# A nanobody against a Paenibacillus HIT family hydrolase

The binder covers a patch of loops, with a little helix and strand, near the N-terminus of a HIT family hydrolase from Paenibacillus. Every structure and outcome here comes from computer prediction, not measurement.

Target sequence: MTQDFYCDEVLSGNTKVNIVMETDKVLAYHHTRPYYKHHIVVIPKIHIQSFISQEEDNNDELLLEIMRVIKKVAADRVLQTGSSKIVTNLGTYQDSKHQHWHVVSGERIQ

Starting nanobody: QVQLVESGGGLVQAEGSLRLSCLVSGDIHRGSMMGWYRQAPGKQREFVARIFGSDNKKYADSVRGRFTISKDNSKKTLYLQMGSLQPEDTAVYYCRLLYRGEYWGQGTQVTVSS

A model of the two together, with the target as the first chain:
């Protein structure tokens, strides 16, 4: 079984999430266990291992669609709170083998 | 590899109903998104409905309230129940599955006569 929280819980419907934005191949939703006051996760609906992985479907069209969603979400956040940070973790920093982006703002929560 | 085969299309009069089926042969992961798209002659393919999980459904505005997407995992089949059909619904309807790739069926023709 693939170590893919996003497919196994979010895209399967096992964990209900509060959707912020959805496009043909991209889903953005409020993180279920946030570690910033404002924390949105952006994922492709296709299983793509990371930002840098070599799948044929990890192509420029998908990247552009992801970036458009991130841009919209981050712009709204900056409008509301003045700042935002955009992060995708790679290699040993990445905890689940499904490409995901964090759009965060505000105080870090432990 | 996943193969998708649509069935259930045909000729129907306006205000009629049809139920489309899409049989999936091959492995389906529970995190797959499945959906229906359609293409009328001379138009681009357009979104109709999608489902992920058992009950997370989304519809195009033009079909909301008239069409219902569902699936039966034990039969590996995706459904589209189409009611109150209008001539504007005439198109080839395609089944789609999105997981570790993007898979399409070959389509089934729906023709709605007035």

Numbering runs sequentially along each chain, not by an antibody scheme. Mutations are always in the binder, and three-letter names denote target residues unless marked as the binder's. Each mutant is made from and compared with the running best, initially the starting nanobody.

## 1. Positions 50, 55 and 102

Q: What follows from arginine 50 to glutamate, aspartate 55 to glutamate and glutamate 102 to asparagine? The originals form salt bridges with the target's Glu22, Lys16 and Lys25, respectively.

A: A large loss is predicted, with no reliable pose. Glutamate 50 may repel Glu22, which the arginine attracted.

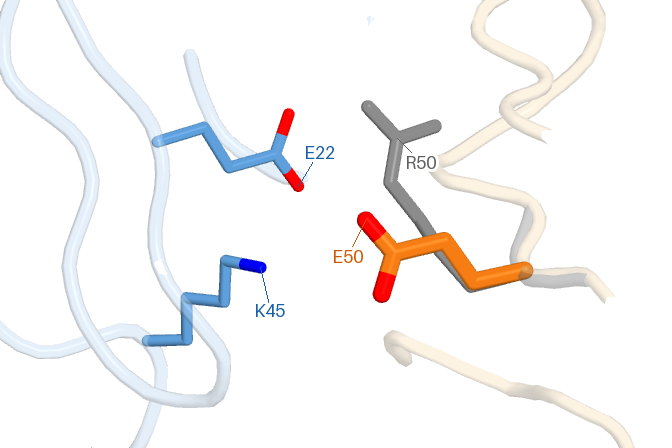
Arginine 50 to glutamate, overlaid on the earlier pose near Glu22 and Lys45, with the old side chain gray, the new orange and target residues blue. Throughout, dashed lines are the polar contacts of just the one model drawn; the description keeps to bonds found in a majority of the models.

## 2. Positions 30, 99 and 100

Q: How do arginine 30 to asparagine, tyrosine 99 to phenylalanine and arginine 100 to aspartate fare? Residue 30 pairs with Asp8, 99 contacts Cys7 and the His47 backbone, and 100 rests against His47.

A: They are predicted to be very damaging, leaving the binder's placement uncertain. Making the binder more negative near acidic Asp8 may contribute.

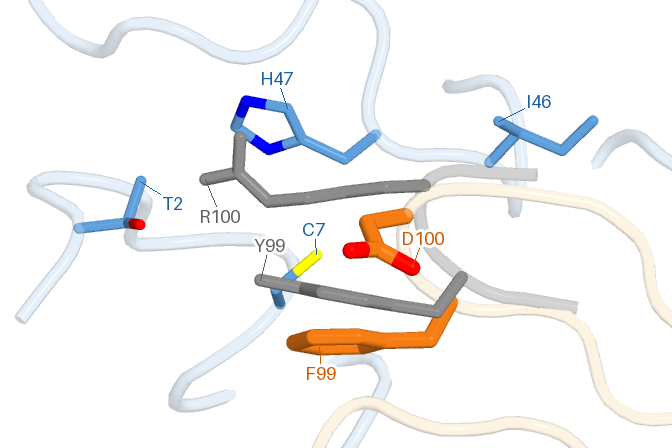
Tyrosine 99 to phenylalanine and arginine 100 to aspartate, overlaid on the earlier pose near Cys7 and His47.

## 3. Positions 50, 55 and 99

Q: What about arginine 50 to histidine, aspartate 55 to tyrosine and tyrosine 99 to tryptophan? The originals meet Glu22, Lys16, and Cys7 with His47, respectively.

A: The predicted effect is strongly negative. Tryptophan keeps the contacts at 99, but histidine only hydrogen-bonds to Glu22 and tyrosine 55 only packs against Lys16. Losing those charge pairings is a plausible cause.

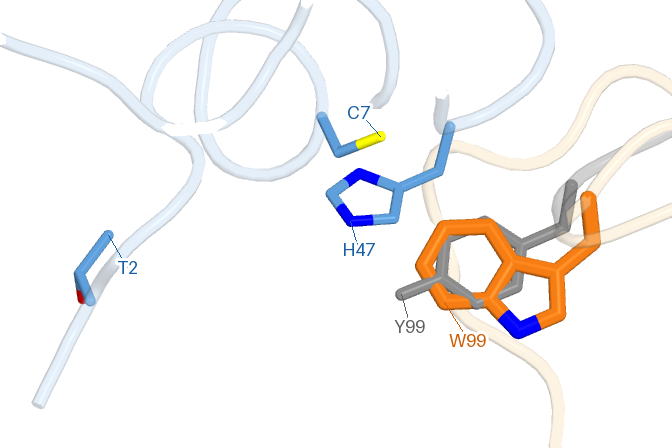
Tyrosine 99 to tryptophan, with Thr2, Cys7 and His47.

## 4. Positions 31, 100 and 101

Q: What comes of glycine 31 to isoleucine, arginine 100 to tyrosine and glycine 101 to arginine? Arginine 100 lies against His47, while the glycines only graze the target.

A: A gain is predicted, making this mutant the running best. Tyrosine 100 packs among Thr2, Asp4, Cys7, Asp8 and His47, hydrogen-bonding to Asp8 and the backbones of Thr2, Asp4 and His47. The other new residues make little contact, so the polar aromatic ring is the likeliest contributor, though it is not tested alone.

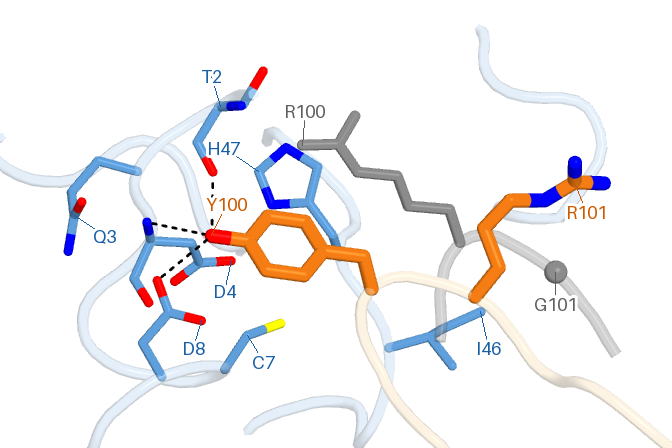
Arginine 100 to tyrosine and glycine 101 to arginine, with Asp4, Cys7, Asp8 and His47.

## 5. Positions 52, 53 and 102

Q: How does the binder take phenylalanine 52 to threonine, glycine 53 to asparagine and glutamate 102 to tyrosine? Residue 52 touches Gly13 and Ile19, 53 bonds backbone to backbone with Ser12, and 102 sits near like-charged Asp24.

A: The predicted loss is large. The binder adopts another pose, with threonine 52 at Asp8 and asparagine 53 at His47. The original CDR2 fit may depend on glycine's compactness.

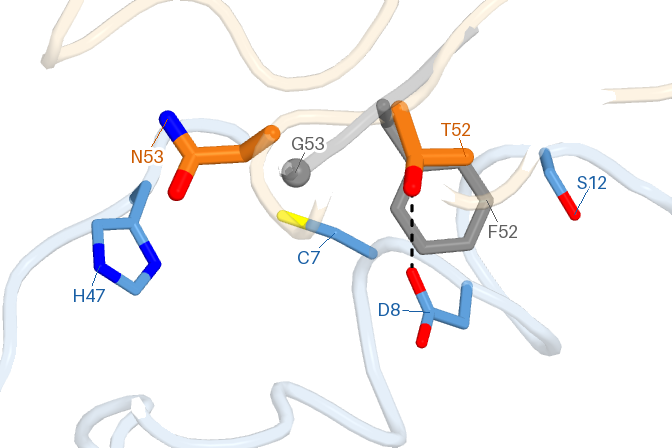
Phenylalanine 52 to threonine and glycine 53 to asparagine near Asp8 and His47, with the old binder overlaid on the new pose.

## 6. Positions 52, 54 and 58

Q: What happens with phenylalanine 52 to methionine, serine 54 to asparagine and lysine 58 to arginine? Residue 52 touches Gly13 and Ile19, 54 has no lasting contact, and 58 brushes Glu22.

A: The set is predicted to be advantageous and becomes the running best. Methionine packs against Leu11 and Ser12, asparagine hydrogen-bonds to the Ser12 and Gly13 backbones, and arginine forms a salt bridge with Glu22. Binder Ser32 and Met33 also reach Leu11. Any of these could contribute.

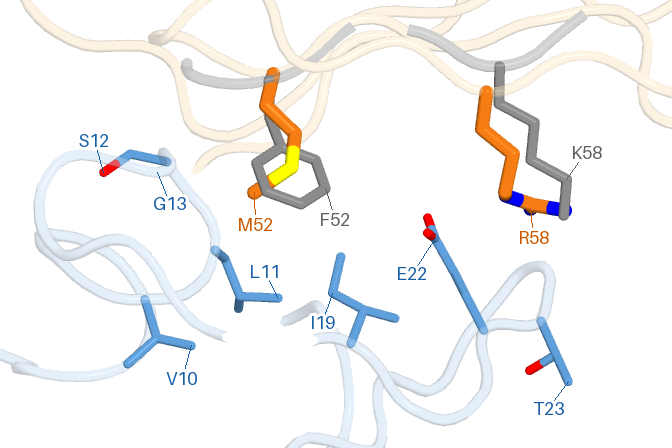
Phenylalanine 52 to methionine and lysine 58 to arginine, with Leu11, Ser12, Ile19 and Glu22.

## 7. Positions 58, 98 and 100

Q: What results from arginine 58 to glycine, leucine 98 to phenylalanine and tyrosine 100 to glutamine? The originals meet Glu22, Lys45 and the site around Asp8 and His47, respectively.

A: Prediction gives a heavy loss and no dependable pose. Removing both a salt bridge and the tyrosine's packing probably costs too much.

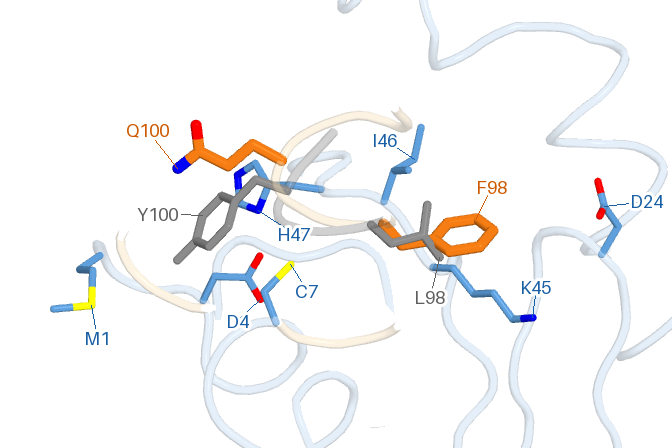
Tyrosine 100 to glutamine and leucine 98 to phenylalanine, with Cys7, Lys45 and His47.

## 8. Positions 31, 98 and 99

Q: How about isoleucine 31 to valine, leucine 98 to arginine and tyrosine 99 to glutamate? Residue 31 skims Ser12, 98 rests on Lys45, and 99 now hydrogen-bonds to Asp8.

A: The predicted effect is sharply negative, and no trustworthy pose emerges. Repulsion is plausible, since arginine would face Lys45 and glutamate would face Asp8.

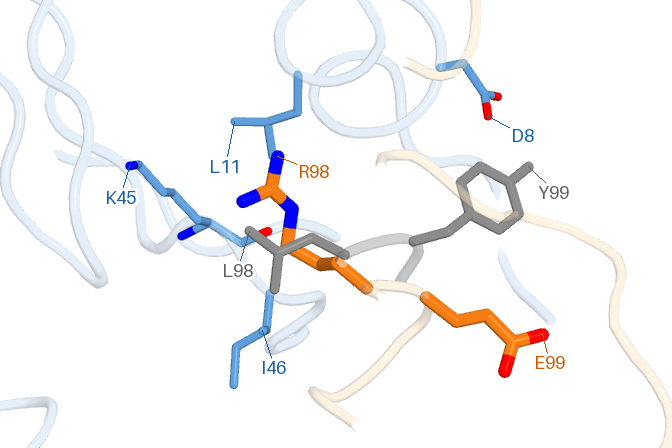
Leucine 98 to arginine and tyrosine 99 to glutamate, with Asp8 and Lys45.

## 9. Positions 32, 50 and 100

Q: What do serine 32 to leucine, arginine 50 to tyrosine and tyrosine 100 to isoleucine do? Residue 32 bonds to the Cys7 backbone and touches Leu11, 50 pairs with Glu22, and 100 bonds to Asp4, Asp8 and His47.

A: They are predicted to be severely damaging, with the pose unresolved. Losing side-chain hydrogen bonds and a charge pairing together may explain it.

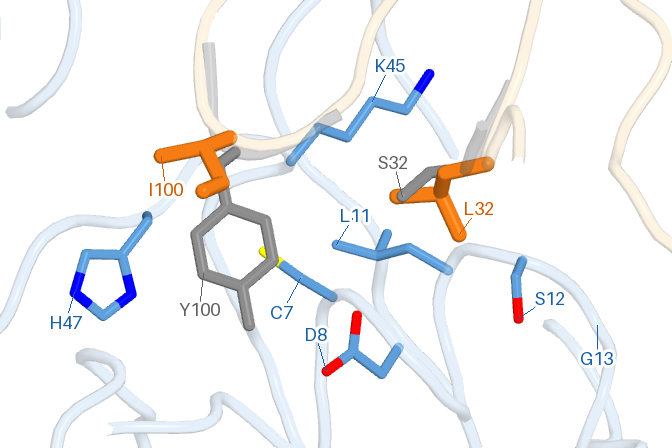
Tyrosine 100 to isoleucine and serine 32 to leucine, overlaid on the earlier pose near Cys7, Asp8 and Leu11.

## 10. Positions 30, 54 and 101

Q: Where do arginine 30 to glutamine, asparagine 54 to aspartate and arginine 101 to glutamine lead? Residue 30 pairs with Asp8, 54 bonds to Ser12 and Gly13, and 101 grazes Ile46.

A: A steep predicted loss follows. Aspartate touches Gly13 and Lys16 but drops the hydrogen bonds, and binder Ser32 loses Cys7 and Leu11. Unlike asparagine's amide, a carboxylate cannot donate to a backbone carbonyl, which may matter here.

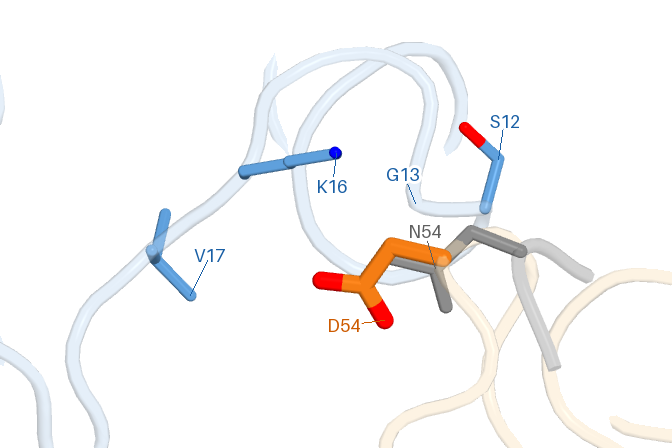
Asparagine 54 to aspartate, with Ser12, Gly13 and Lys16.

## 11. Positions 30, 52 and 100

Q: What is the effect of arginine 30 to isoleucine, methionine 52 to lysine and tyrosine 100 to lysine? The originals meet Asp8, Leu11 with Ser12, and the site between Asp4 and His47, respectively.

A: The predicted effect is very negative. Lysine 100 keeps Cys7 and His47 but loses Asp4 and Asp8. Lysine 52 scarcely reaches Leu11, and binder Ser32 and Met33 lose it, suggesting that a charge suits this hydrophobic spot poorly.

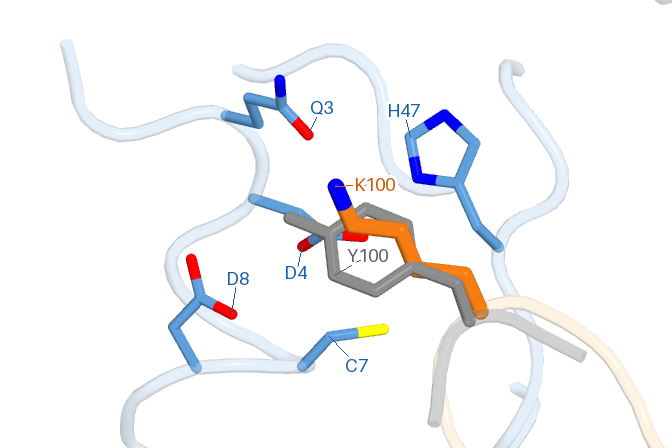
Tyrosine 100 to lysine, with Asp4, Cys7, Asp8 and His47.

## 12. Positions 30, 32 and 100

Q: What of arginine 30 to serine, serine 32 to glycine and tyrosine 100 to arginine? Residue 30 pairs with Asp8, 32 meets Cys7 and Leu11, and 100 spans Asp4, Cys7, Asp8 and His47.

A: The mutations are predicted to be tolerated, with no clear change, so the running best stays. Serine 30 and glycine 32 make little contact, while arginine 100 keeps Cys7 and the His47 backbone bond. The contacts do not explain why so many losses cost so little.

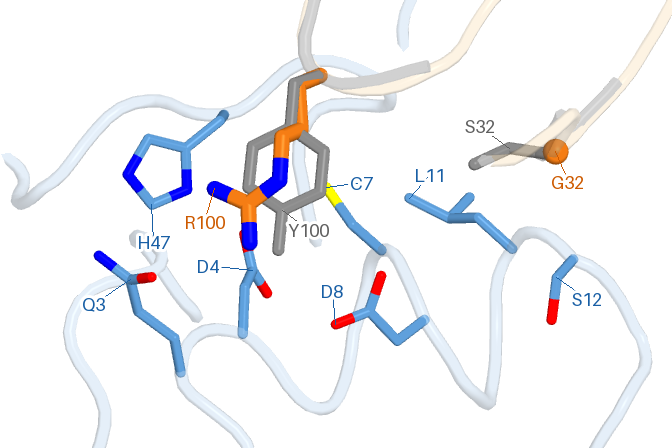
Tyrosine 100 to arginine and serine 32 to glycine, with Cys7, Asp8, Leu11 and His47.

## 13. Positions 31, 100 and 101

Q: How do isoleucine 31 to threonine, tyrosine 100 to phenylalanine and arginine 101 to glutamate compare? Residues 31 and 101 graze Ser12 and Ile46, while 100 bonds to Asp4, Asp8 and His47.

A: A major loss is predicted. Threonine gains packing against Asp8, Leu11 and Ser12, but phenylalanine retains only packing against His47. The missing hydroxyl may matter, as may the charge reversal at 101.

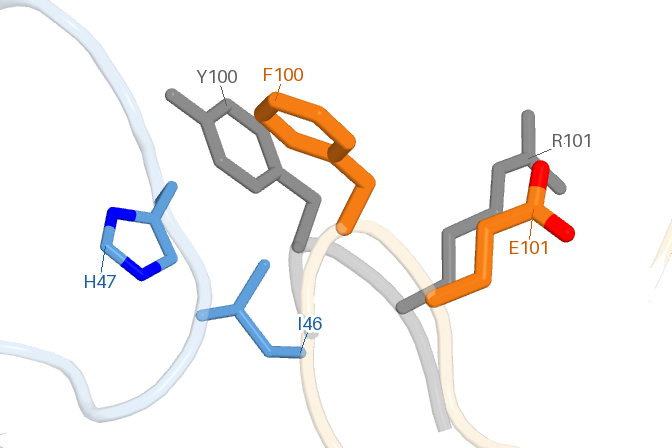
Tyrosine 100 to phenylalanine and arginine 101 to glutamate near Ile46 and His47, with the old binder overlaid on the new pose.

## 14. Positions 32, 58 and 99

Q: What follows serine 32 to arginine, arginine 58 to lysine and tyrosine 99 to phenylalanine? The originals meet Cys7 with Leu11, Glu22, and Asp8, respectively.

A: This mutant is predicted to be highly damaging. Arginine 32 gains a salt bridge with Asp8, but phenylalanine loses its bond there and lysine hardly reaches Glu22. Packing against Leu11 also thins, perhaps because arginine is too bulky at 32.

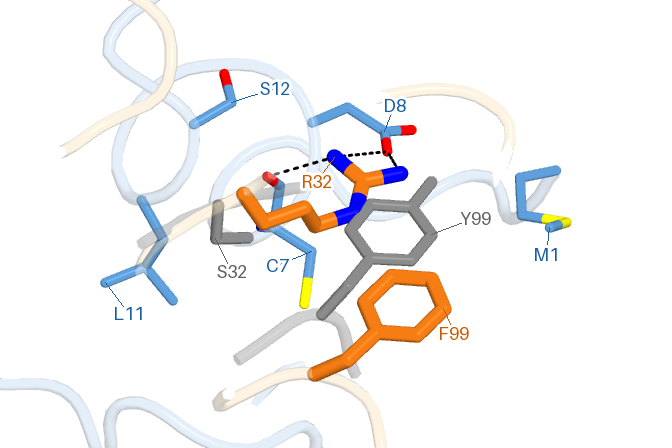
Serine 32 to arginine and tyrosine 99 to phenylalanine, with Cys7, Asp8 and Leu11.

## 15. Positions 96, 99 and 100

Q: What about arginine 96 to methionine, tyrosine 99 to isoleucine and tyrosine 100 to glutamate? The arginine bonds to the Asp24 backbone, and both tyrosines bond to Asp8.

A: The predicted loss is substantial. Methionine makes no lasting contact, isoleucine brushes Cys7, and glutamate keeps only the His47 backbone bond. CDR3 probably suffers from losing its hydrogen-bond donors to Asp8.

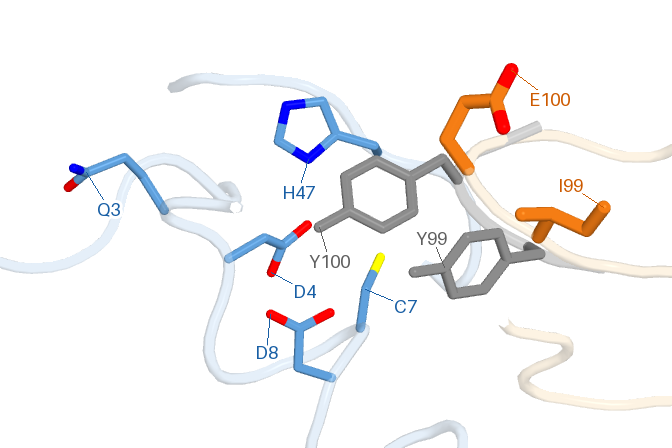
Tyrosine 100 to glutamate and tyrosine 99 to isoleucine, with Cys7, Asp8 and His47.

## 16. Positions 50, 53 and 100

Q: How do arginine 50 to glutamine, glycine 53 to serine and tyrosine 100 to arginine fare? The originals meet Glu22, the Ser12 backbone and the site around Asp8 and His47, respectively.

A: The predicted effect is negative. The pose shifts, with glutamine bonding to Asp24, serine to Glu22 and arginine to Asp8. Since arginine 100 is tolerated in mutant 12, the CDR2 mutations are the likelier cause.

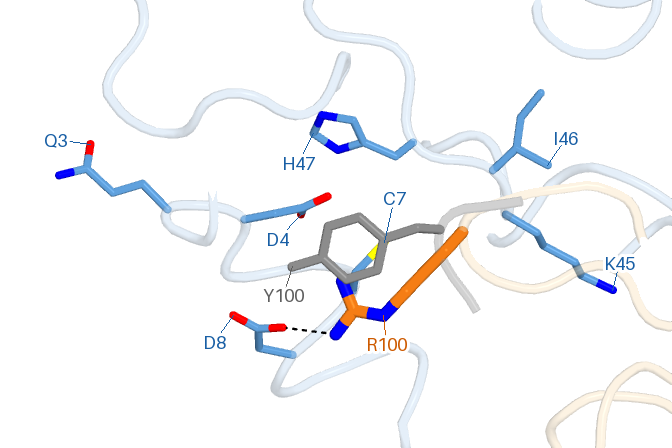
Tyrosine 100 to arginine, with Cys7, Asp8, Lys45 and His47.

## 17. Positions 54, 58 and 99

Q: What comes of asparagine 54 to glycine, arginine 58 to glutamine and tyrosine 99 to lysine? The originals bond to Ser12 with Gly13, Glu22, and Asp8, respectively.

A: A large predicted loss results, without a credible pose. Altering polar contacts across both CDR2 and CDR3 may leave too little to position the binder.

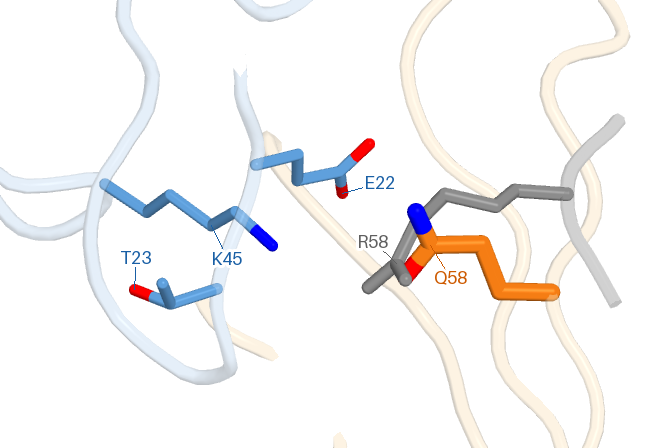
Arginine 58 to glutamine, with Glu22, Thr23 and Lys45.

## 18. Positions 30, 55 and 101

Q: What happens with arginine 30 to serine, aspartate 55 to glycine and arginine 101 to lysine? Residue 30 pairs with Asp8, 55 no longer has a lasting contact, and 101 grazes Ile46.

A: The mutations are predicted to be advantageous, and this mutant becomes the running best. Serine and glycine make no stable contact, and lysine still only grazes Ile46. The contacts do not explain the gain, but the salt bridge from position 30 appears dispensable.

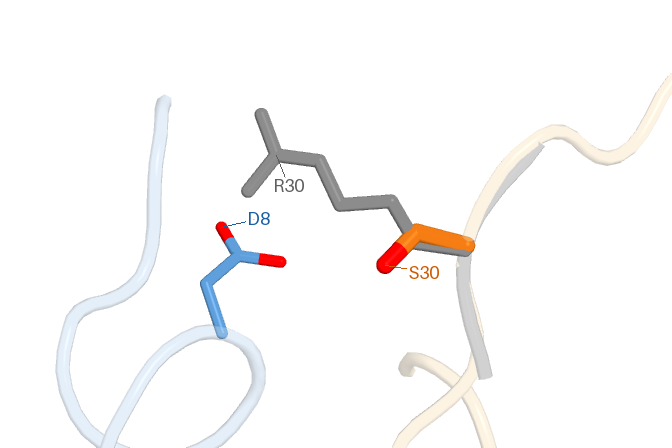
Arginine 30 to serine, with Asp8.

## What this target wants

The best design carries forward the mutations of mutants 4, 6 and 18. It has a confidently modelled interface and is predicted to be far better than the start.

Final nanobody: QVQLVESGGGLVQAEGSLRLSCLVSGDIHSISMMGWYRQAPGKQREFVARIMGNGNKRYADSVRGRFTISKDNSKKTLYLQMGSLQPEDTAVYYCRLLYYKEYWGQGTQVTVSS

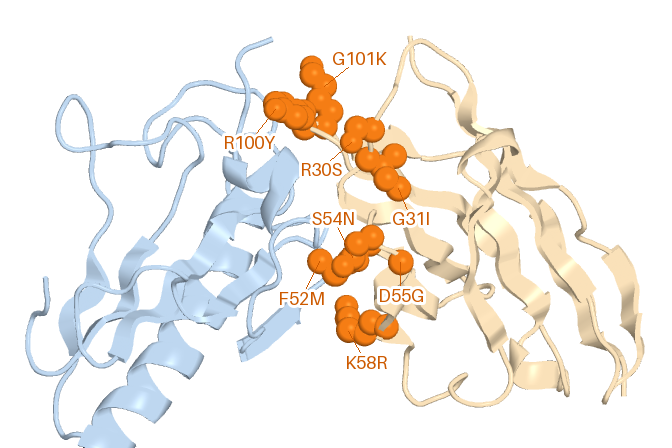
The final complex, with the target pale blue, the binder pale orange and side chains that differ from the start as orange spheres.

Because mutations come in groups, preferences at single positions are inferences. In CDR3, the predictions favor tyrosines at 99 and 100, both hydrogen-bonding to the target's Asp8, with 100 also packing against Cys7 and His47. Arginine can be tolerated at 100. Leucine 98 rests against Lys45, while arginine 96 and framework tyrosine 37 hold Asp24.

In CDR2, they favor arginines at 50 and 58 facing Glu22, with glycine 53 and asparagine 54 along the Ser12 and Gly13 backbone. Around Leu11, they favor flexible, hydrophobic methionines at 33 and 52 and a small residue at 32. Positions 30 and 55 need no salt bridge.

The predictions disfavor acidic residues facing Asp8 or Glu22, positive charges facing Leu11 or at 98, bulk at 32 or 53, and replacing either CDR3 tyrosine with a purely hydrophobic side chain.